# Nanobody variants against a DNA primase/polymerase domain

The target is a DNA primase/polymerase bifunctional N-terminal domain-containing protein.

Target sequence: MNTESDEVNLDEPPPAPEVSAAAEIPDWVPSTGIQLRKAGVQFDAVRVDGDEGRAAADRLARMTGGAPGPVVEEANGNRAVYFLVPVGATSHRVWPPGVTRLASGPGRIAFIPVPALNGRTWPLTWRYRPTGRDHFVHALLLKAALHPEE

Starting nanobody, numbered sequentially along the chain: EVQLLESGGGEVQPGGSLRLSCAASGFTFSDYLMSWYRQAPGKQREWVSTINPIGYTAYAESVKGRFTISRDNAKNTLYLQMSSLRAEDTAVYYCAKDNGGSGYIDEDDFDYWGQGTLVTVKP

Here is the predicted structure of the unmutated complex.
């Protein structure tokens, strides 16, 4: 019978070397609590508050097969969502209204809160955890996630 | 109108301590990231330390372990506890407010800066 047992699943990503988050916890992730990190050292960020930021994160995750890169969310206050991107990745791009660039440069120093992977970190948590020291959110894909197609 | 007023500067011997204060008014202090900067004679202004609304902090490498930033949201006051002071810490110290809740300090928008307080560490 045609139970093509090894169906070619176009949605299934090819196998990739697995790098355990525990074995590859980046040095910029604190071991406990929350630490404030200066943008422009290991990463920059894009901040999008509230439900809009959360929806963009989930769209980005779908676009990347479940691996969008590190995304932090804040449970109260502005309910900020922080997308951690490579240093310089937000520059020379037009971002939608309501998006805040967190990059450092001449005349500007920006700061990004980063929680530990475990323990007491409220009000911050990882919506999507870092999966490697240098794996960050792809800025062009994020921009697409902020402007979804109908 | 945003107003920031630093105090607590003075003369101190090497190894001594000082506590700086920055009294804030004209905005909801507890909502904003706050920073300390300093400017030594003939030098560019340099970042010293930052504290966000929830109390998480960052420090310049040159002051880490010697300076402690803190805030009292009930008193609308930012603090910098300085210890193990050195001659190179001699500077005018400024507090600065983040620009519109953005999470960054605009170093060129002086409407969000205090007037400074002088710290002199004797050689």
């Amino acid at each position: 019978m045609n139970t093509e047992s090894d169906e070619v699943n176009l949605d299934e990503p090819p196998p990739a070397p697995e790098v355990s988050a525990a074995a590859e916890i980046p040095d910029w992730v604190p071991s406990t609590g929350i630490q404030l990190r200066k943008a422009g050292v290991q990463f920059d960020a894009v901040r999008v508050d509230g439900d809009e930021g959360r929806a963009a994160a989930d769209r980005l995750a779908r676009m990347t097969g479940g691996a969008p890169g590190p995304v932090v969310e804040e449970a109260n206050g502005n309910r900020a969502v922080y997308f951690l991107v490579p240093v310089g990745a937000t520059s020379h791009r037009v971002w939608p209204p309501g998006v805040t660039r967190l990059a450092s440069g001449p005349g500007r120093i920006a700061f990004i809160p980063v929680p530990a992977l475990n323990g007491r970190t409220w009000p911050l948590t990882w919506r999507y955890r870092p999966t490697g020291r240098d794996h960050f959110v792809h800025a062009l894909l994020l921009k697409a996630a902020l402007h979804p197609e109908e | 109108e945003v107003q920031l007023l630093e105090s607590g500067g003075g003369e101190v011997q090497p190894g001594g301590s000082l506590r700086l204060s920055c009294a804030a008014s004209g905005f909801t202090f507890s909502d904003y990231l706050m920073s300390w900067y300093r400017q030594a004679p003939g030098k560019q202004r340099e970042w010293v330390s930052t504290i966000n609304p929830i109390g998480y902090t960052a420090y310049a490498e040159s002051v880490k372990g010697r300076f402690t930033i803190s805030r009292d949201n009930a008193k609308n006051t930012l603090y910098l506890q300085m210890s193990s002071l050195r001659a190179e810490d001699t500077a005018v110290y400024y507090c600065a407010k983040d620009n519109g809740g953005s999470g960054y300090i605009d170093e060129d928008d002086f409407d969000y800066w205090g007037q400074g307080t002088l710290v002199t560490v004797k050689p």

All structures and outcomes here come from computation, not from experiment.

## Ile54 to Phe and Glu107 to Leu

With Ile54 to Phe in CDR2 and Glu107 to Leu in CDR3, the binder's predicted affinity is sharply up. Ile54 touches only target Pro123, whereas the larger Phe also reaches Glu74 and Asn76. Leu107 keeps the backbone hydrogen bond to target Gly107 and the contact with Ile109, and adds packing against Arg108. Leucine plausibly suits the nonpolar Ile109 better than a carboxylate does, although neither mutation can be credited separately. This variant becomes the template, the design on which further mutations are made.

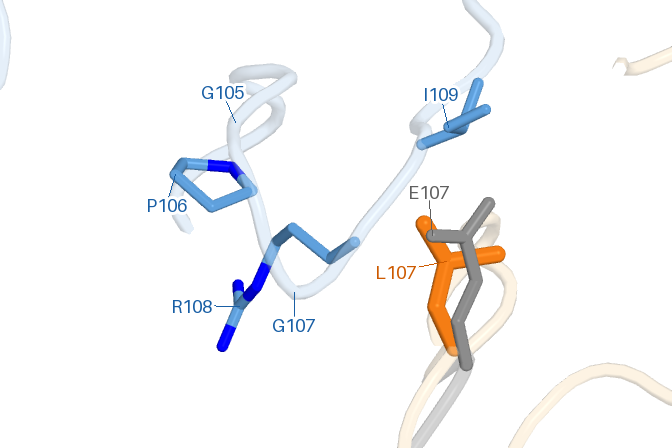
Glu107 to Leu beside target Gly107, Arg108 and Ile109, with the old side chain gray, the new one orange and target residues blue. The close-ups each come from a single predicted structure, whose polar contacts are dashed; the discussion ignores those that don't recur across predictions.

## Phe54 to Asp and Tyr56 to Ser

The predicted effect of Phe54 to Asp and Tyr56 to Ser on binding is severely detrimental. In the template, these CDR2 residues cover target Pro123 and Ile34, respectively. The variant cannot be placed reliably on the target, so its contacts are unknown. Charged and polar groups may be poor partners for this largely nonpolar patch. The template stays.

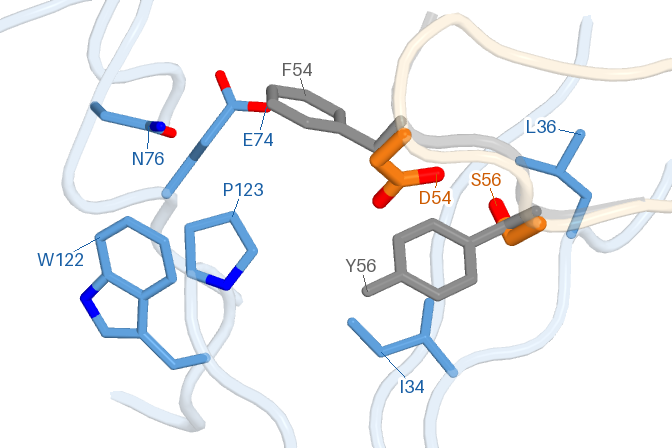
Phe54 to Asp and Tyr56 to Ser, laid onto the template's pose near target Ile34, Glu74 and Pro123.

## Tyr104 to Leu and Leu107 to His

Should Tyr104 to Leu and Leu107 to His be made in CDR3, recognition of the target is expected to deteriorate greatly. Tyr104 normally lies against target Arg108 and Ala110, and Leu107 against Gly107 through Ile109. Both mutations thus alter the grip on one short stretch, but with no dependable pose, the cause remains open. Neither is kept.

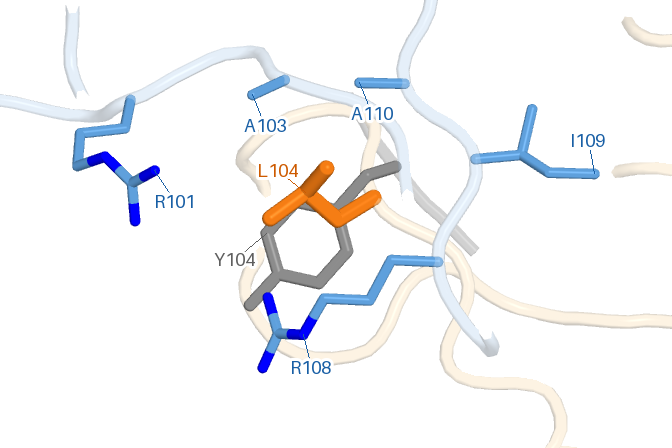
Tyr104 to Leu near target Arg108, Ile109 and Ala110.

## Tyr56 to Ala

Introduced into the template, Tyr56 to Ala produces a large gain in predicted binding. Tyrosine contacts target Ile34, while the much smaller alanine contacts both Ile34 and Leu36. Nearby, binder Phe54 leaves target Glu74 and gains Ile34, Pro113 and Leu124. The likely explanation is that the bulky tyrosine keeps CDR2 from settling onto this hydrophobic surface, so trimming one side chain helps its neighbor pack. Ala56 joins the template.

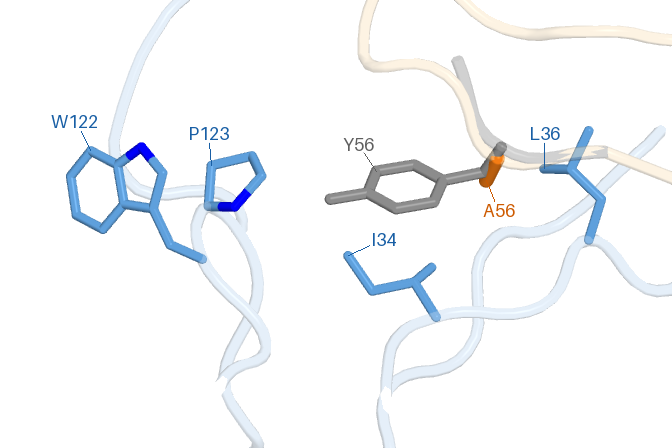
Tyr56 to Ala beside target Ile34 and Leu36.

## Gly103 to Leu and Leu107 to Glu

For Gly103 to Leu with Leu107 to Glu, computed affinity is far down. The template's CDR3 makes backbone hydrogen bonds from these positions to target Phe111 and Gly107. Both disappear: Leu103 only grazes target Ile109, and Glu107 has no lasting contact. Since glutamate does make its backbone bond in the starting design, the added bulk at 103 may be disturbing the loop. The template is unchanged.

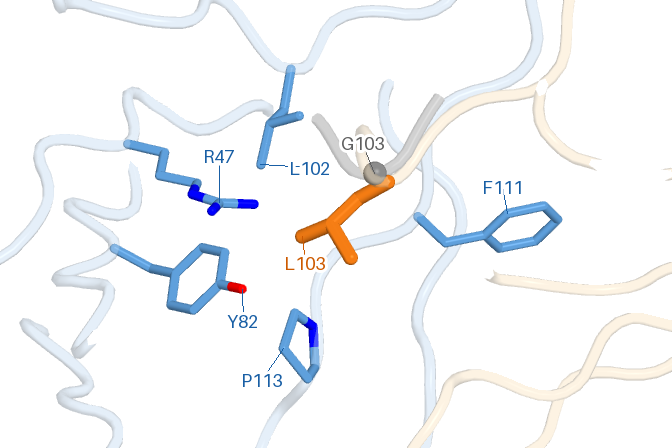
Gly103 to Leu among target Arg47, Leu102 and Phe111.

## Pro53 to Tyr and Ser102 to Asn

The effect of Pro53 to Tyr and Ser102 to Asn on modelled binding is favorable. Pro53 in CDR2 has no consistent partner, but tyrosine packs against target Glu74 and hydrogen-bonds to Glu74 and Asn78. In CDR3, Ser102 only brushes target Arg47, Thr100 and Leu102, while asparagine rests against Thr100. Longer polar side chains seem to bridge gaps, though their separate contributions are unknown. Both enter the template.

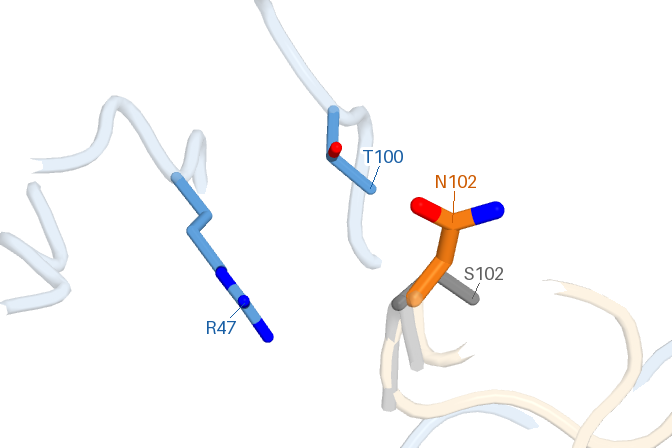
Ser102 to Asn near target Arg47 and Thr100.

## Ile105 to Ser and Leu107 to Tyr

If Ile105 to Ser and Leu107 to Tyr are made, recognition is predicted to deteriorate. Both CDR3 positions keep their backbone bonds, and binder Asp106 even gains a salt bridge to target Arg108. However, framework Tyr37 gives way to Trp47 on target Ile109, and binder Thr50 loses target Leu36. The two aliphatic residues may help seat the loop, but these mixed changes give no clear explanation. The template stands.

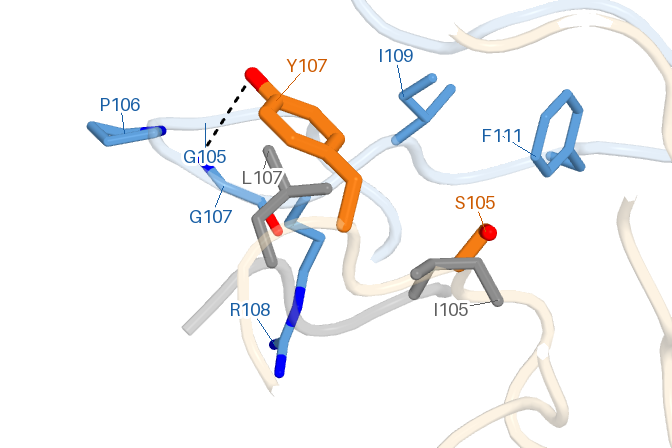
Ile105 to Ser and Leu107 to Tyr near target Gly107, Arg108 and Ile109.

## Phe54 to Leu and Asp106 to Glu

Placed in the template, Phe54 to Leu and Asp106 to Glu produce essentially no net change in predicted binding. Leu54 holds target Pro123 and Leu124 but misses Ile34 and Pro113. In CDR3, the longer Glu106 turns a glancing contact with target Arg108 into a salt bridge, while binder Leu107 loses that arginine. A better charge pair may offset reduced packing. Neither mutation is carried forward.

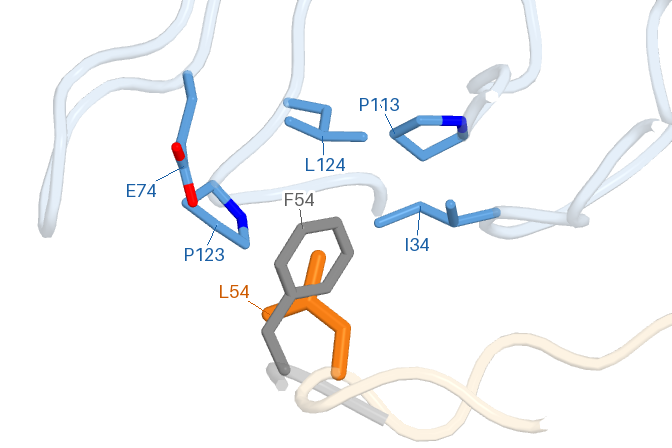
Phe54 to Leu among target Ile34, Pro113, Pro123 and Leu124.

## Gly103 to Pro and Asp108 to Asn

With Gly103 to Pro and Asp108 to Asn in CDR3, predicted affinity drops steeply. Pro103 retains the backbone bond to target Phe111 and adds contact with Leu102, but binder Asn102 loses target Thr100. Binder residue 108 only skims the target in either form. Proline's ring restricts the backbone and may strain the loop, although the lost charge could also matter. The template is retained.

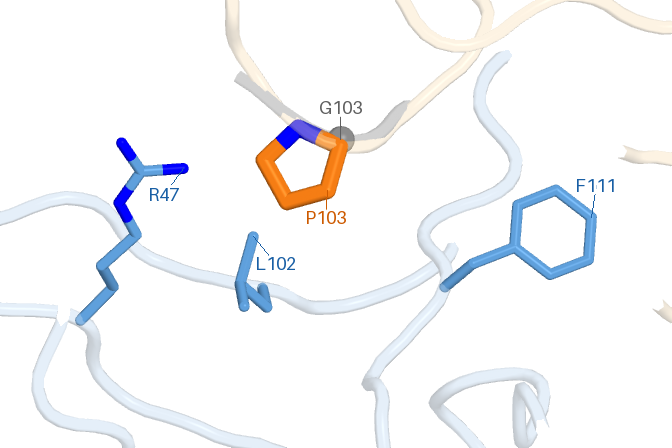
Gly103 to Pro near target Arg47, Leu102 and Phe111, with the old binder laid onto the new pose.

## Tyr104 to Trp and Ile105 to Gly

The computed effect of Tyr104 to Trp and Ile105 to Gly on binding is strongly detrimental. Position 104 loses target Arg108 and Ala110, and position 105 loses its backbone bond to Ile109. The binder shifts, and even Thr57 in CDR2 loses its backbone bond to target Leu36. A larger ring beside a flexible glycine may prevent CDR3 from lying along the target strand. Both mutations are dropped.

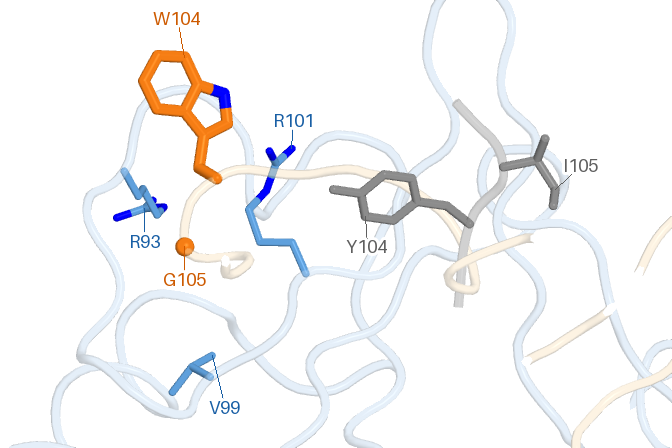
Tyr104 to Trp and Ile105 to Gly, with target Arg93, Val99 and Arg101 and the old binder laid onto the new pose.

## Phe54 to Tyr and Gly103 to Phe

Should Phe54 to Tyr and Gly103 to Phe be made, recognition is expected to worsen markedly. Tyr54 keeps most of its hydrophobic partners but loses target Pro113. Phe103 lies against target Phe111, yet the backbone bond that glycine makes there is gone. Side-chain packing may be a poor substitute for that bond, and the new hydroxyl at 54 may add a cost. The template stays.

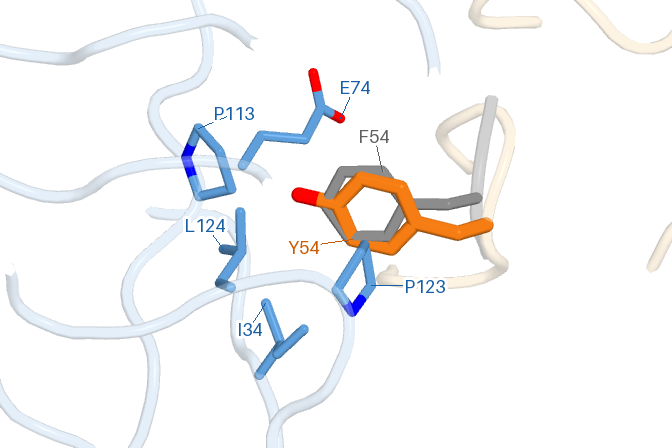
Phe54 to Tyr among target Ile34, Pro113, Pro123 and Leu124.

## Leu33 to Trp

Introduced into CDR1, Leu33 to Trp produces a loss in predicted binding. Leucine touches only target Phe111, and tryptophan adds Leu36 and Pro113. Its neighbors pay for this: binder Thr50 and Phe54 lose those same two partners, respectively, and Thr57 loses its backbone bond to Leu36. The indole appears to displace CDR2 from surface it already covers well. The template keeps Leu33.

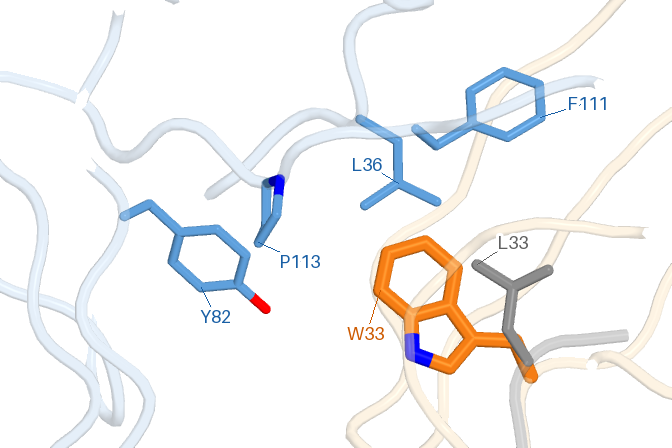
Leu33 to Trp near target Leu36, Phe111 and Pro113.

## Thr50 to Ile

For Thr50 to Ile in CDR2, modelled affinity is far down. Threonine contacts target Leu36 and Phe111, but isoleucine keeps only Phe111. Binder Leu33 also loses target Phe111, and Leu107 loses Arg108. Although the partners here are hydrophobic, a more hydrophobic residue does not help, probably because space is tight. Thr50 remains.

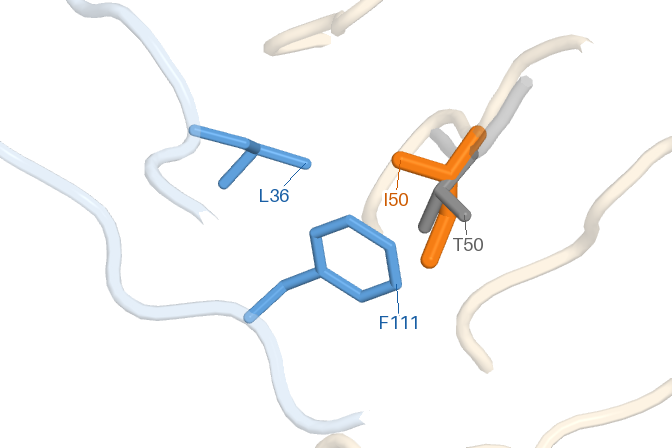
Thr50 to Ile beside target Leu36 and Phe111.

## Thr50 to Met and Phe54 to Met

The predicted effect of Thr50 to Met and Phe54 to Met on binding is highly unfavorable. Flexible Met50 keeps target Leu36 and Phe111, while Met54 holds Pro123 and Leu124 but gives up Ile34 and Pro113. Binder Leu33 and Leu107 suffer the same losses as with Ile50, again suggesting crowding, though poorer coverage at 54 may contribute. Neither methionine is kept.

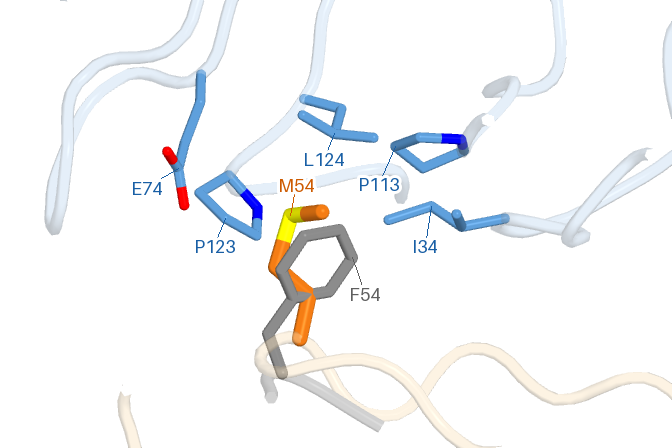
Phe54 to Met among target Ile34, Pro113, Pro123 and Leu124.

## Leu33 to Phe and Ile105 to Val

If Leu33 to Phe and Ile105 to Val are made, recognition is predicted to deteriorate sharply. Where Leu33 rests against target Phe111, the rigid Phe33 merely grazes it and Leu36. Val105 preserves the backbone bond to target Ile109, but binder Leu107 loses Arg108 and Ile109. Shape seems to matter even among hydrophobic residues. The template is unchanged.

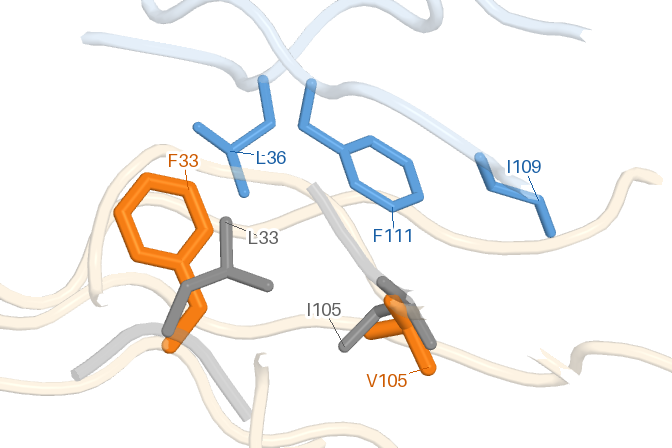
Leu33 to Phe and Ile105 to Val near target Leu36, Ile109 and Phe111.

## Asn52 to Ser and Tyr53 to Ser

Made together in CDR2, Asn52 to Ser and Tyr53 to Ser produce a loss in computed binding. Position 52 still contacts target Leu36, but Ser53 loses tyrosine's hydrogen bonds to Glu74 and Asn78. Serine also carries a hydroxyl, but presumably cannot reach. A new hydrogen bond from the backbone of binder Thr57 to target Gln35 apparently does not compensate. The template stands.

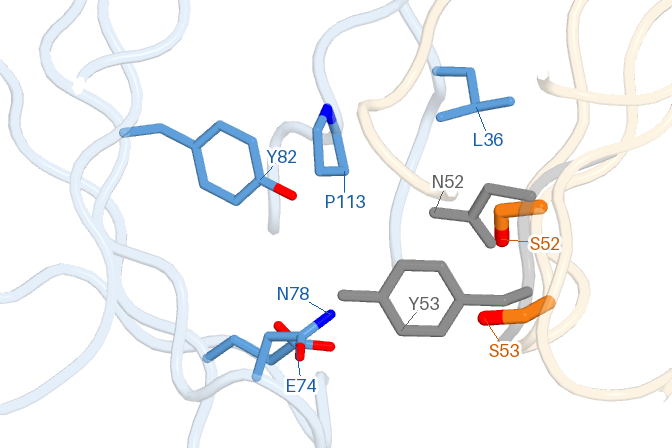
Asn52 to Ser and Tyr53 to Ser near target Leu36, Glu74 and Asn78.

## Gly103 to Leu

With Gly103 to Leu alone, predicted affinity is sharply down. Leucine packs against target Ile109 and Phe111, and the backbone bond moves from Phe111 to Ile109. Binder Trp47, Ala58 and Ile105 gain contacts, while Leu33, Tyr37 and Thr50 each lose one. This single mutation isolates position 103 and suggests that a side chain there cannot fit without rearranging the interface. Glycine stays.

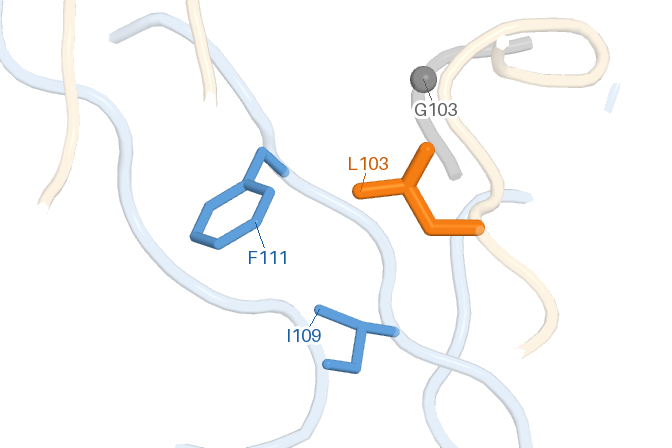
Gly103 to Leu beside target Ile109 and Phe111, with the old binder laid onto the new pose.

## Phe54 to Thr and Leu107 to His

The effect of Phe54 to Thr and Leu107 to His on predicted binding is detrimental. Thr54 keeps target Ile34 and Pro123 but loses Pro113 and Leu124. His107 retains leucine's contacts and adds a hydrogen bond to the backbone of target Pro106. Reduced hydrophobic coverage at 54 is the more visible cost, though the pair cannot be separated. Neither is adopted.

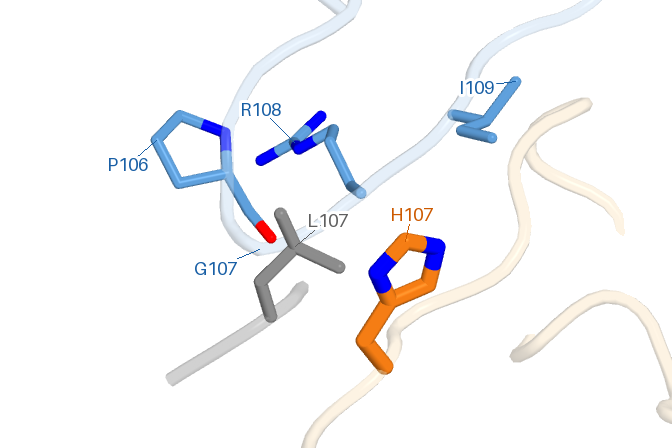
Leu107 to His beside target Pro106, Gly107, Arg108 and Ile109.

## The final design

The best design combines Pro53 to Tyr, Ile54 to Phe, Tyr56 to Ala, Ser102 to Asn and Glu107 to Leu. It is predicted to bind far better than the start, and its interface is modelled with confidence.

Final sequence: EVQLLESGGGEVQPGGSLRLSCAASGFTFSDYLMSWYRQAPGKQREWVSTINYFGATAYAESVKGRFTISRDNAKNTLYLQMSSLRAEDTAVYYCAKDNGGNGYIDLDDFDYWGQGTLVTVKP

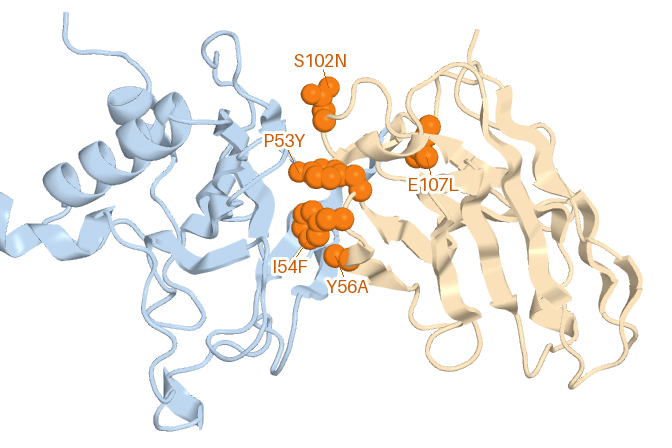
The final complex, with the target pale blue, the binder pale orange and side chains that differ from the start as orange spheres.

## What this target wants from a binder

The predictions favor a CDR3 whose backbone pairs with the target, from binder positions 103, 105 and 107 to target Phe111, Ile109 and Gly107. Glycine is strongly preferred at 103. Tyr104, Ile105 and Leu107 are the favored aromatic and aliphatic residues alongside it, though the evidence for them comes only from paired mutations.

In CDR2, the predictions favor a small Ala56 beside a sizable hydrophobic residue such as Phe54, together covering target Ile34, Leu36, Pro113, Pro123 and Leu124. Binder Thr57 adds a backbone bond to target Leu36. Modestly sized Leu33 and Thr50 suit target Phe111, with framework Tyr37 and Trp47 supporting the same strand. At the polar edges, longer side chains, Tyr53 and Asn102, are favored as a pair.

The predictions argue against replacing Gly103, adding bulk at 33, 50 or 56, and placing small polar or charged residues at 54. They also warn against gaining a new contact at the expense of a neighbor's packing or a backbone hydrogen bond.